# Reshaping a minibinder against a DUF7723 protein

Our target was a DUF7723 domain-containing protein from Bacillota.

Target sequence: MTETDKRRIADAAEMIVGGYAFLKEQGKIKVVNLNMDEPHVMIISPSGEMLESSMDPIEQQVALDIWQEDSEFMEAVDA

Starting binder: SLIRMKRRAILYFAIALTNAYAKELQEEGFSDEEIIEIFLEIMEKVFKKEGVPFEEDHVRWMIKKVVKKNS

This is the structural model for those sequences.
Amino acid sequence: MTETDKRRIADAAEMIVGGYAFLKEQGKIKVVNLNMDEPHVMIISPSGEMLESSMDPIEQQVALDIWQEDSEFMEAVDA
Amino acid sequence: SLIRMKRRAILYFAIALTNAYAKELQEEGFSDEEIIEIFLEIMEKVFKKEGVPFEEDHVRWMIKKVVKKNS
């Protein structure tokens, strides 16, 4: 991913934590690791179930831990 | 853990603080970027005082979302 691509993703994100961007997409959550130059992407259900992934197992667990801990703030900032 | 509980409380405080005062700063003529930096500096000091790691990207995103909502 180019820096322009990373900025566009970050601007569209509903939440960014630890360089992981979370985007609402078709009733699911798309997670992009912006710390990487390659597209490392995970798709999760809103309940936190991993549906698809191009991330390694460590990235997956970090992203899932962030979602579990911080997804409440996506709604809190809009309240 | 105690650190996780403090982190959660401090993050909600950042939202509440920004919600409480962002409009006043906008009316005083501060830009969104200036307001974001003001609250980010305050929150960095709060995290440091409480012994909780400061996650700048997350705190900046939260403040920005709240500031934009009040614009």
């Amino acid at each position: 991913m180019t820096e322009t691509d990373k900025r566009r993703i970050a601007d569209a994100a509903e939440m960014i934590v630890g360089g992981y961007a979370f985007l609402k997409e078709q009733g699911k959550i798309k997670v992009v690791n912006l710390n990487m130059d390659e597209p490392h992407v995970m798709i999760i259900s809103p309940s936190g179930e991993m549906l698809e992934s191009s991330m390694d197992p460590i990235e997956q667990q970090v992203a899932l831990d962030i979602w579990q801990e911080d997804s409440e703030f996506m709604e809190a900032v809009d309240a | 853990s105690l650190i996780r509980m403090k982190r959660r409380a401090i993050l909600y405080f950042a939202i509440a603080l920004t919600n409480a005062y962002a409009k006043e700063l906008q009316e005083e003529g501060f830009s969104d970027e200036e307001i974001i930096e003001i609250f980010l500096e305050i929150m960095e000091k709060v995290f440091k005082k409480e012994g909780v790691p400061f996650e700048e990207d997350h705190v900046r995103w939260m403040i920005k979302k709240v500031v934009k909502k009040n614009s």

Every structure and outcome here was predicted by computer, and none was checked by experiment.

## R4I/H58M

Let's begin with two binder residues. Arg4, on helix 1, grazed target Glu69, while His58, on helix 3, lay against target Val17 and Asp70. With R4I/H58M, computed binding went up, and this variant became the incumbent, our best design so far.

Ile4 remained marginal, but Met58 kept histidine's partners and also reached target Phe73. A flexible, nonpolar side chain probably suited that patch, though neither substitution was tested alone here.

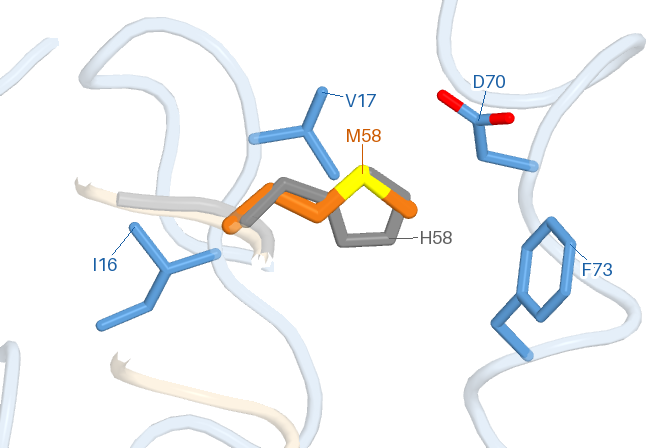
H58M beside target Val17, Asp70 and Phe73, with the old side chain gray, the new one orange and target residues blue. Throughout, dashed lines are the polar contacts of just the one model drawn; the text counts only contacts that most of the models share.

## K65T

Further along helix 3, Lys65 leaned on target Val77. K65T was predicted to weaken binding greatly, and the binder could not be placed with confidence. Short, branched threonine probably lacked the reach of lysine's hydrocarbon stem.

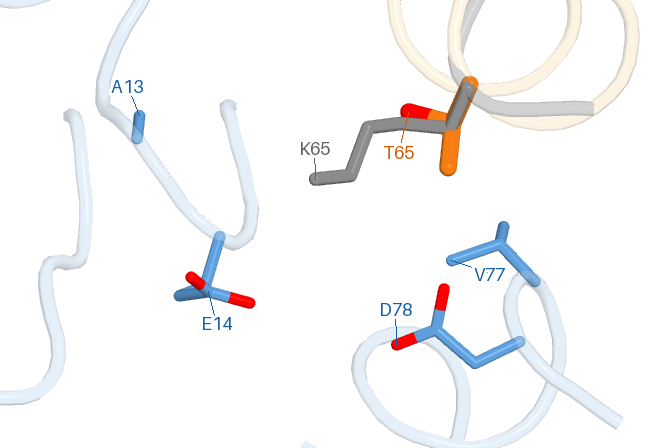
K65T laid onto the incumbent's pose, near target Glu14 and Val77.

## E55W

Glu55, in a binder loop, sat near another negative charge, target Asp70. E55W sent computed binding sharply down, leaving no reliable pose. Any relief from repulsion may have been outweighed by the difficulty of fitting a bulky ring into the loop.

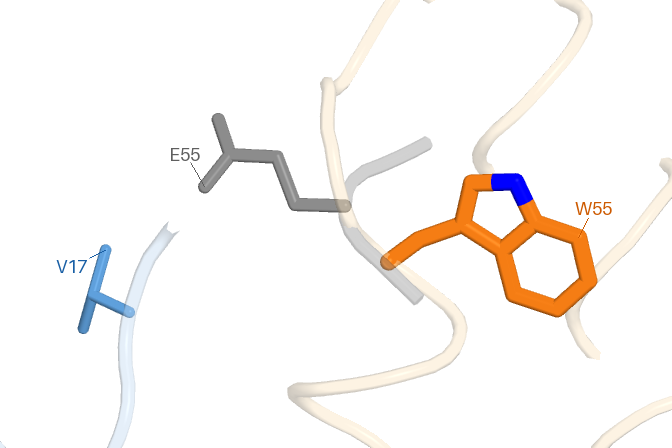
E55W overlaid on the incumbent's pose, beside target Val17.

## I4R/R8N/L11H/I15F

Now consider I4R/R8N/L11H/I15F, all on helix 1. Ile4 brushed target Glu69, Arg8 formed a salt bridge with target Glu72, and Leu11 and Ile15 together covered target Phe73, Ala76 and Val77.

Predicted affinity was far lower, with no trustworthy placement. Losing the salt bridge, adding polarity or crowding the nonpolar surface could each have contributed.

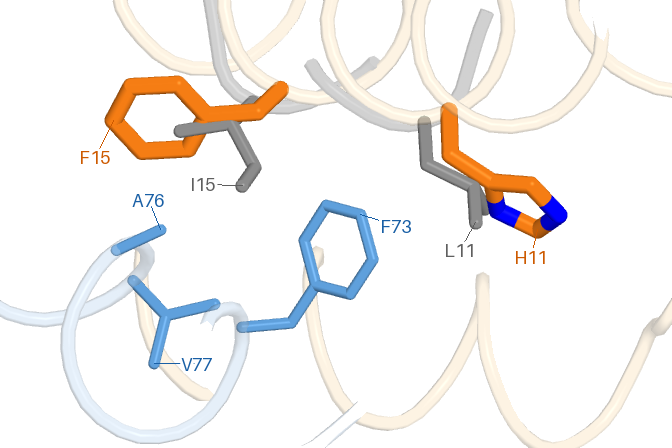
I15F and L11H on the incumbent's pose, facing target Phe73, Ala76 and Val77.

## R7K/I15V/E55A/K64E

Binder Arg7 paired with target Glu69 and Asp70, and Lys64, on helix 3, with target Asp11. R7K/I15V/E55A/K64E changed both, while shortening Ile15 at the nonpolar patch and Glu55 near target Asp70.

The combination was predicted to be severely damaging, and no dependable complex emerged. Putting an acid beside target Asp11 was one plausible cause among several.

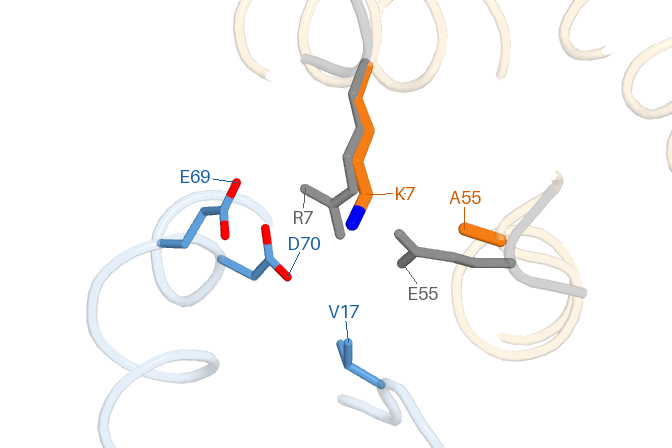
R7K and E55A on the incumbent's pose, near target Val17, Glu69 and Asp70.

## I15N

What about binder Ile15 alone, which rested on target Ala76 and Val77? With I15N, computed binding dropped steeply, and the pose became uncertain. Asparagine's amide would probably have shed water there without gaining hydrogen bonds in return.

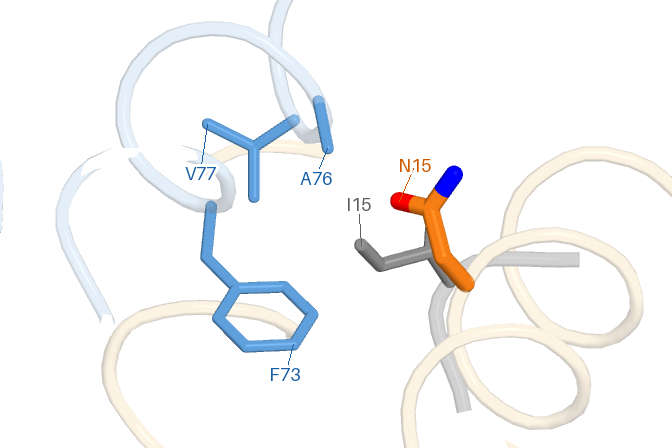
I15N laid onto the incumbent's pose, facing target Ala76 and Val77.

## I15M

I15M offered those same target residues a longer, nonpolar side chain. Predicted affinity was much lower, again without a reliable pose. Taken with asparagine, this suggested that the site needed isoleucine's compact, branched shape as well as its hydrophobicity.

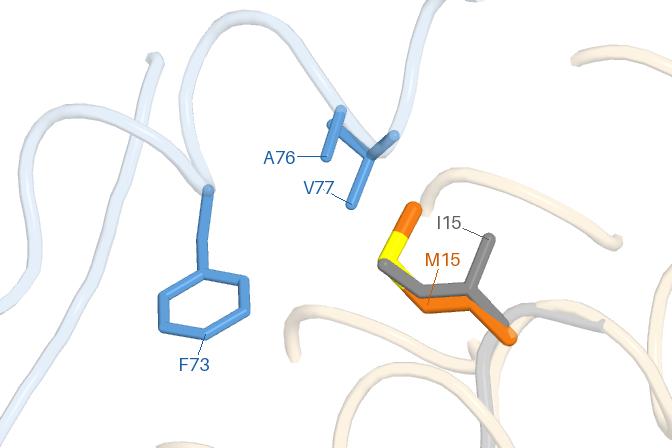
I15M overlaid on the incumbent's pose, beside target Phe73, Ala76 and Val77.

## D57H/M58N

Back on helix 3, Asp57 hydrogen-bonded to the backbone of target Gly18 and Gly19, and Met58 nestled against target Val17, Asp70 and Phe73. D57H/M58N was predicted to weaken binding substantially.

His57 bonded instead to the backbone of target Ala10 and touched target Ile16, while Asn58 merely skimmed the target's strand. Salt bridges from binder Arg7 to target Glu69 and binder Lys64 to target Asp11 also vanished, suggesting that the disturbance had spread.

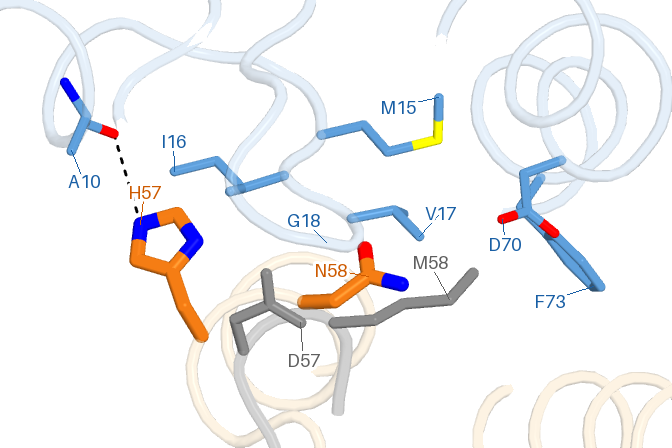
D57H/M58N among target Ala10, Ile16, Val17, Asp70 and Phe73.

## I4Y/R8L/W61F/K69V

This variant spanned both contacting helices. Binder Ile4 and Arg8 faced target Glu69 and Glu72. Trp61 covered target Glu14, Met15, Ile16, Phe73 and Val77, and Lys69 bonded to the backbone at the target's C-terminal end.

Computed binding went far down, and the binder adopted a different pose. Tyr4 and Leu8 met target Asp56, Phe61 met target Val17, Val62 and Ile66, and Val69 had no lasting partner. The lost polar contacts may have helped to orient the binder.

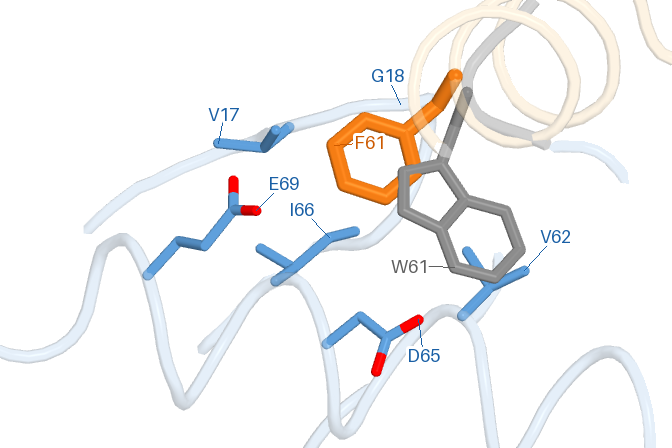
W61F with the old binder laid onto the new pose, near target Val17, Val62 and Ile66.

## I35M/K49E

On binder helix 2, neither Ile35 nor Lys49 touched the target consistently. I35M/K49E was predicted to be tolerated, with binding about level, so the incumbent stayed. The new residues also remained off the interface, which probably explained the result. Binder Glu55 no longer sat close to target Asp70, without evident benefit.

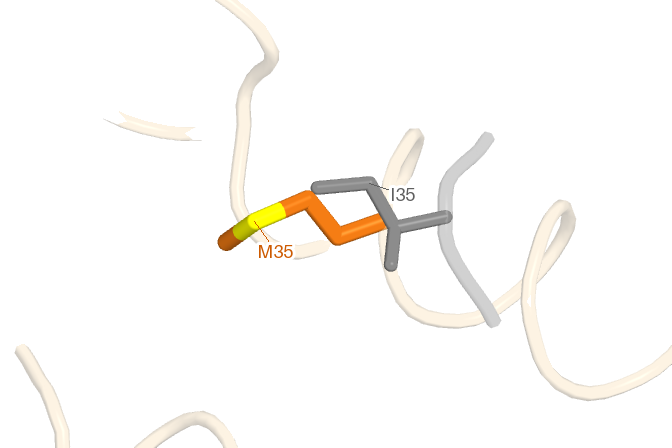
I35M, with no target residue near enough to draw.

## Y12E/M58L

Tyr12, on helix 1, hydrogen-bonded to target Glu72 and lay across target Phe73 and Ala76. Y12E/M58L replaced it along with Met58, another partner of Phe73.

Predicted affinity fell a long way, and no convincing pose remained. Trading an aromatic ring for a negative charge beside target Glu72 seemed the likelier problem, but leucine's share was unknown.

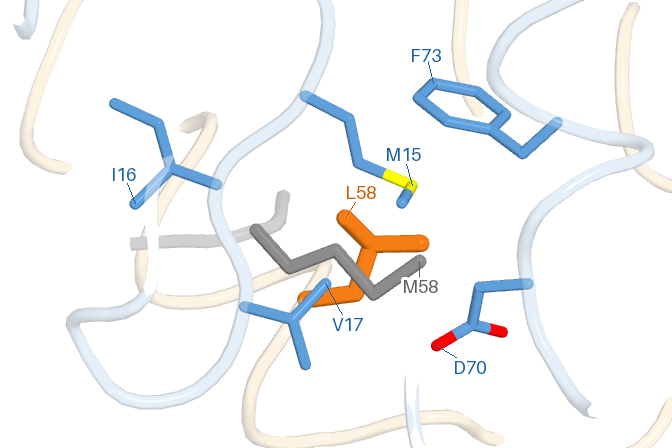
M58L beside target Val17, Asp70 and Phe73.

## I4R/K48E/M58F/K68E

Here the substitutions fell on binder Ile4, at the fringe near target Glu69, Met58, against target Val17, Asp70 and Phe73, and two lysines without steady partners on helices 2 and 3. Computed binding was essentially unchanged, and the incumbent remained.

Arg4 gained a salt bridge to target Glu69, and Phe58 added target Met15 to methionine's contacts. Perhaps the new glutamates offset those gains against this acidic target.

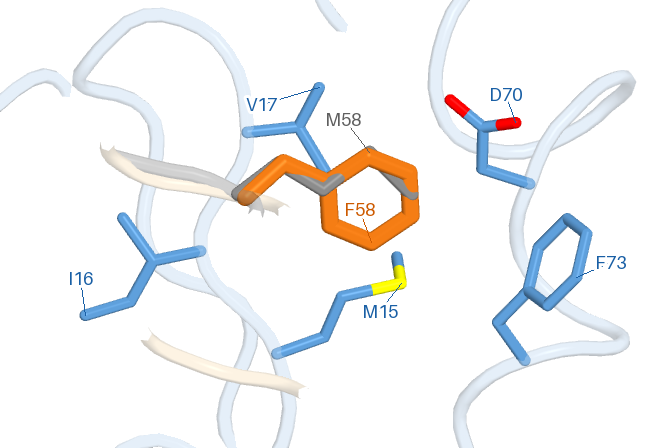
M58F among target Met15, Val17, Asp70 and Phe73.

## W61V

Recall that binder Trp61 stretched from the target's strand to its helix at Phe73 and Val77. W61V was predicted to strengthen binding, and it joined R4I/H58M in the incumbent.

Val61 touched only target Ile16, so the contacts did not explain the gain. Possibly the smaller side chain let helix 3 settle more comfortably.

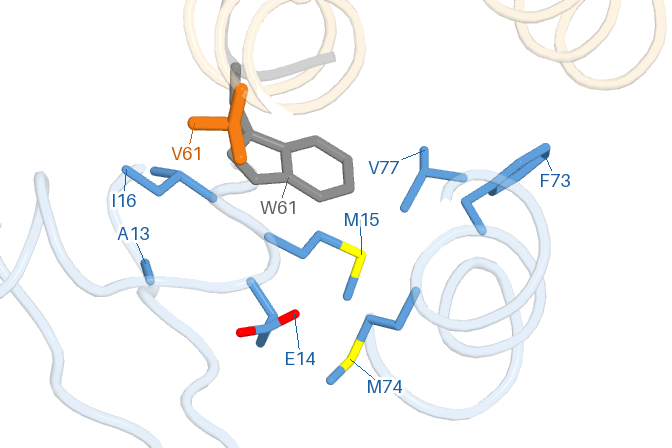
W61V near target Glu14, Ile16, Phe73 and Val77.

## E28L

Glu28, on binder helix 1, had no regular partner on the target. E28L left predicted affinity about where it was and was not kept. Leucine found no partner either, so the interface was probably indifferent to it.

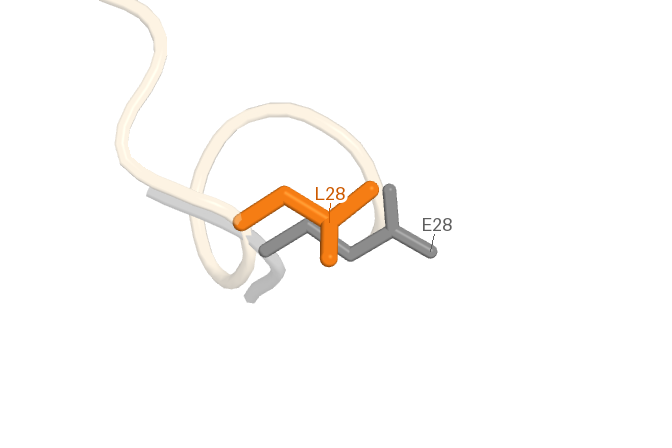
E28L, with no target residue within drawing distance.

## I4R/E27K/K49E/M62L

In the incumbent, Ile4 still only grazed target Glu69, Glu27 and Lys49 lay off the interface, and Met62, on helix 3, pressed against target Phe73 and Val77. I4R/E27K/K49E/M62L was predicted to be advantageous and was carried forward.

Arg4 now lay along target Glu69 in a salt bridge, while Leu62 kept only target Phe73. Binder Met58 reached target Met15, and binder Val61 and Lys65 gained contacts with target Glu14, although binder Lys69 lost its hydrogen bond to target Ala79. Both charge pairing and repacking may have helped.

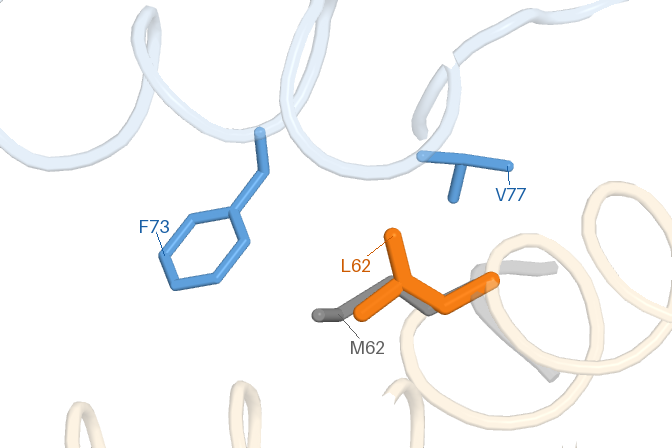
M62L beside target Phe73 and Val77.

## R4I

R4I alone replaced the binder arginine paired with target Glu69. Computed binding plunged, no confident placement remained, and the incumbent stood.

The salt bridge therefore seemed important in this background. Yet earlier incumbents had managed with Ile4, so arginine's value probably depended on the rest of the binder.

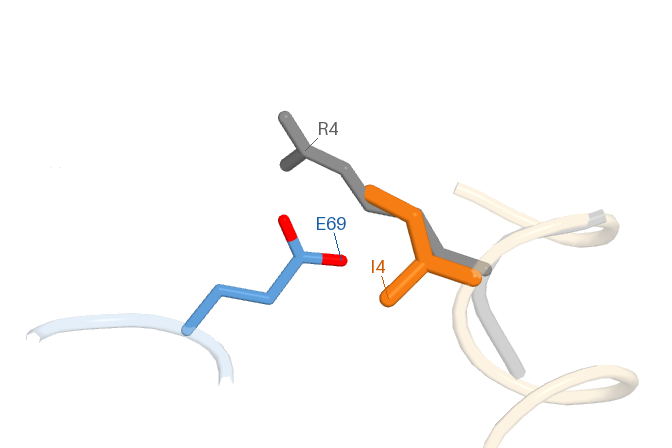
R4I laid onto the incumbent's pose, beside target Glu69.

## E27K/K49E/H58M/W61V/M62L

These five net substitutions gave the best design overall, with predicted affinity far higher than at the start.

Final binder: SLIRMKRRAILYFAIALTNAYAKELQKEGFSDEEIIEIFLEIMEKVFKEEGVPFEEDMVRVLIKKVVKKNS

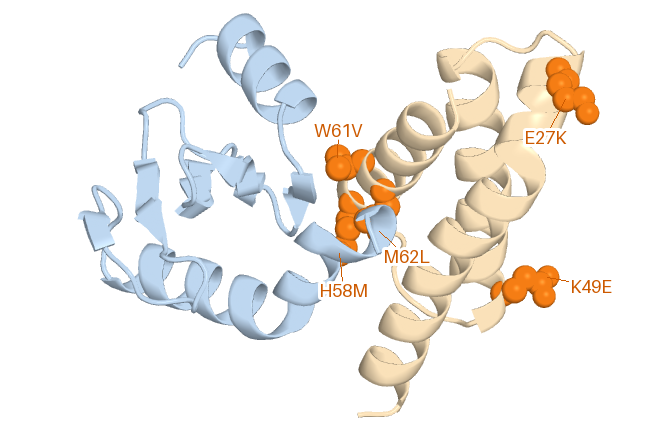
The final complex, with the target pale blue, the binder pale orange and side chains that differ from the start as orange spheres.

So what did the predictions favor? On binder helix 1, they favored arginines at 4, 7 and 8, facing target Glu69, Asp70 and Glu72, though only Arg4 was tested alone. Beside them, Leu11, Tyr12 and Ile15 covered target Phe73, Ala76 and Val77, and neither asparagine nor methionine could stand in for Ile15.

On helix 3, they favored nonpolar side chains at 58 and 62, valine over tryptophan at 61, and a long lysine at 65, reaching target Glu14 and Val77. Binder Asp57, Lys64, Val66 and Lys69 completed that face.

They argued against tryptophan at binder position 55 and, less certainly because those substitutions came in groups, against polar residues at 11 and 58 or new acids facing the target's own. Positions off the interface, such as 28, 35 and 49, appeared more forgiving.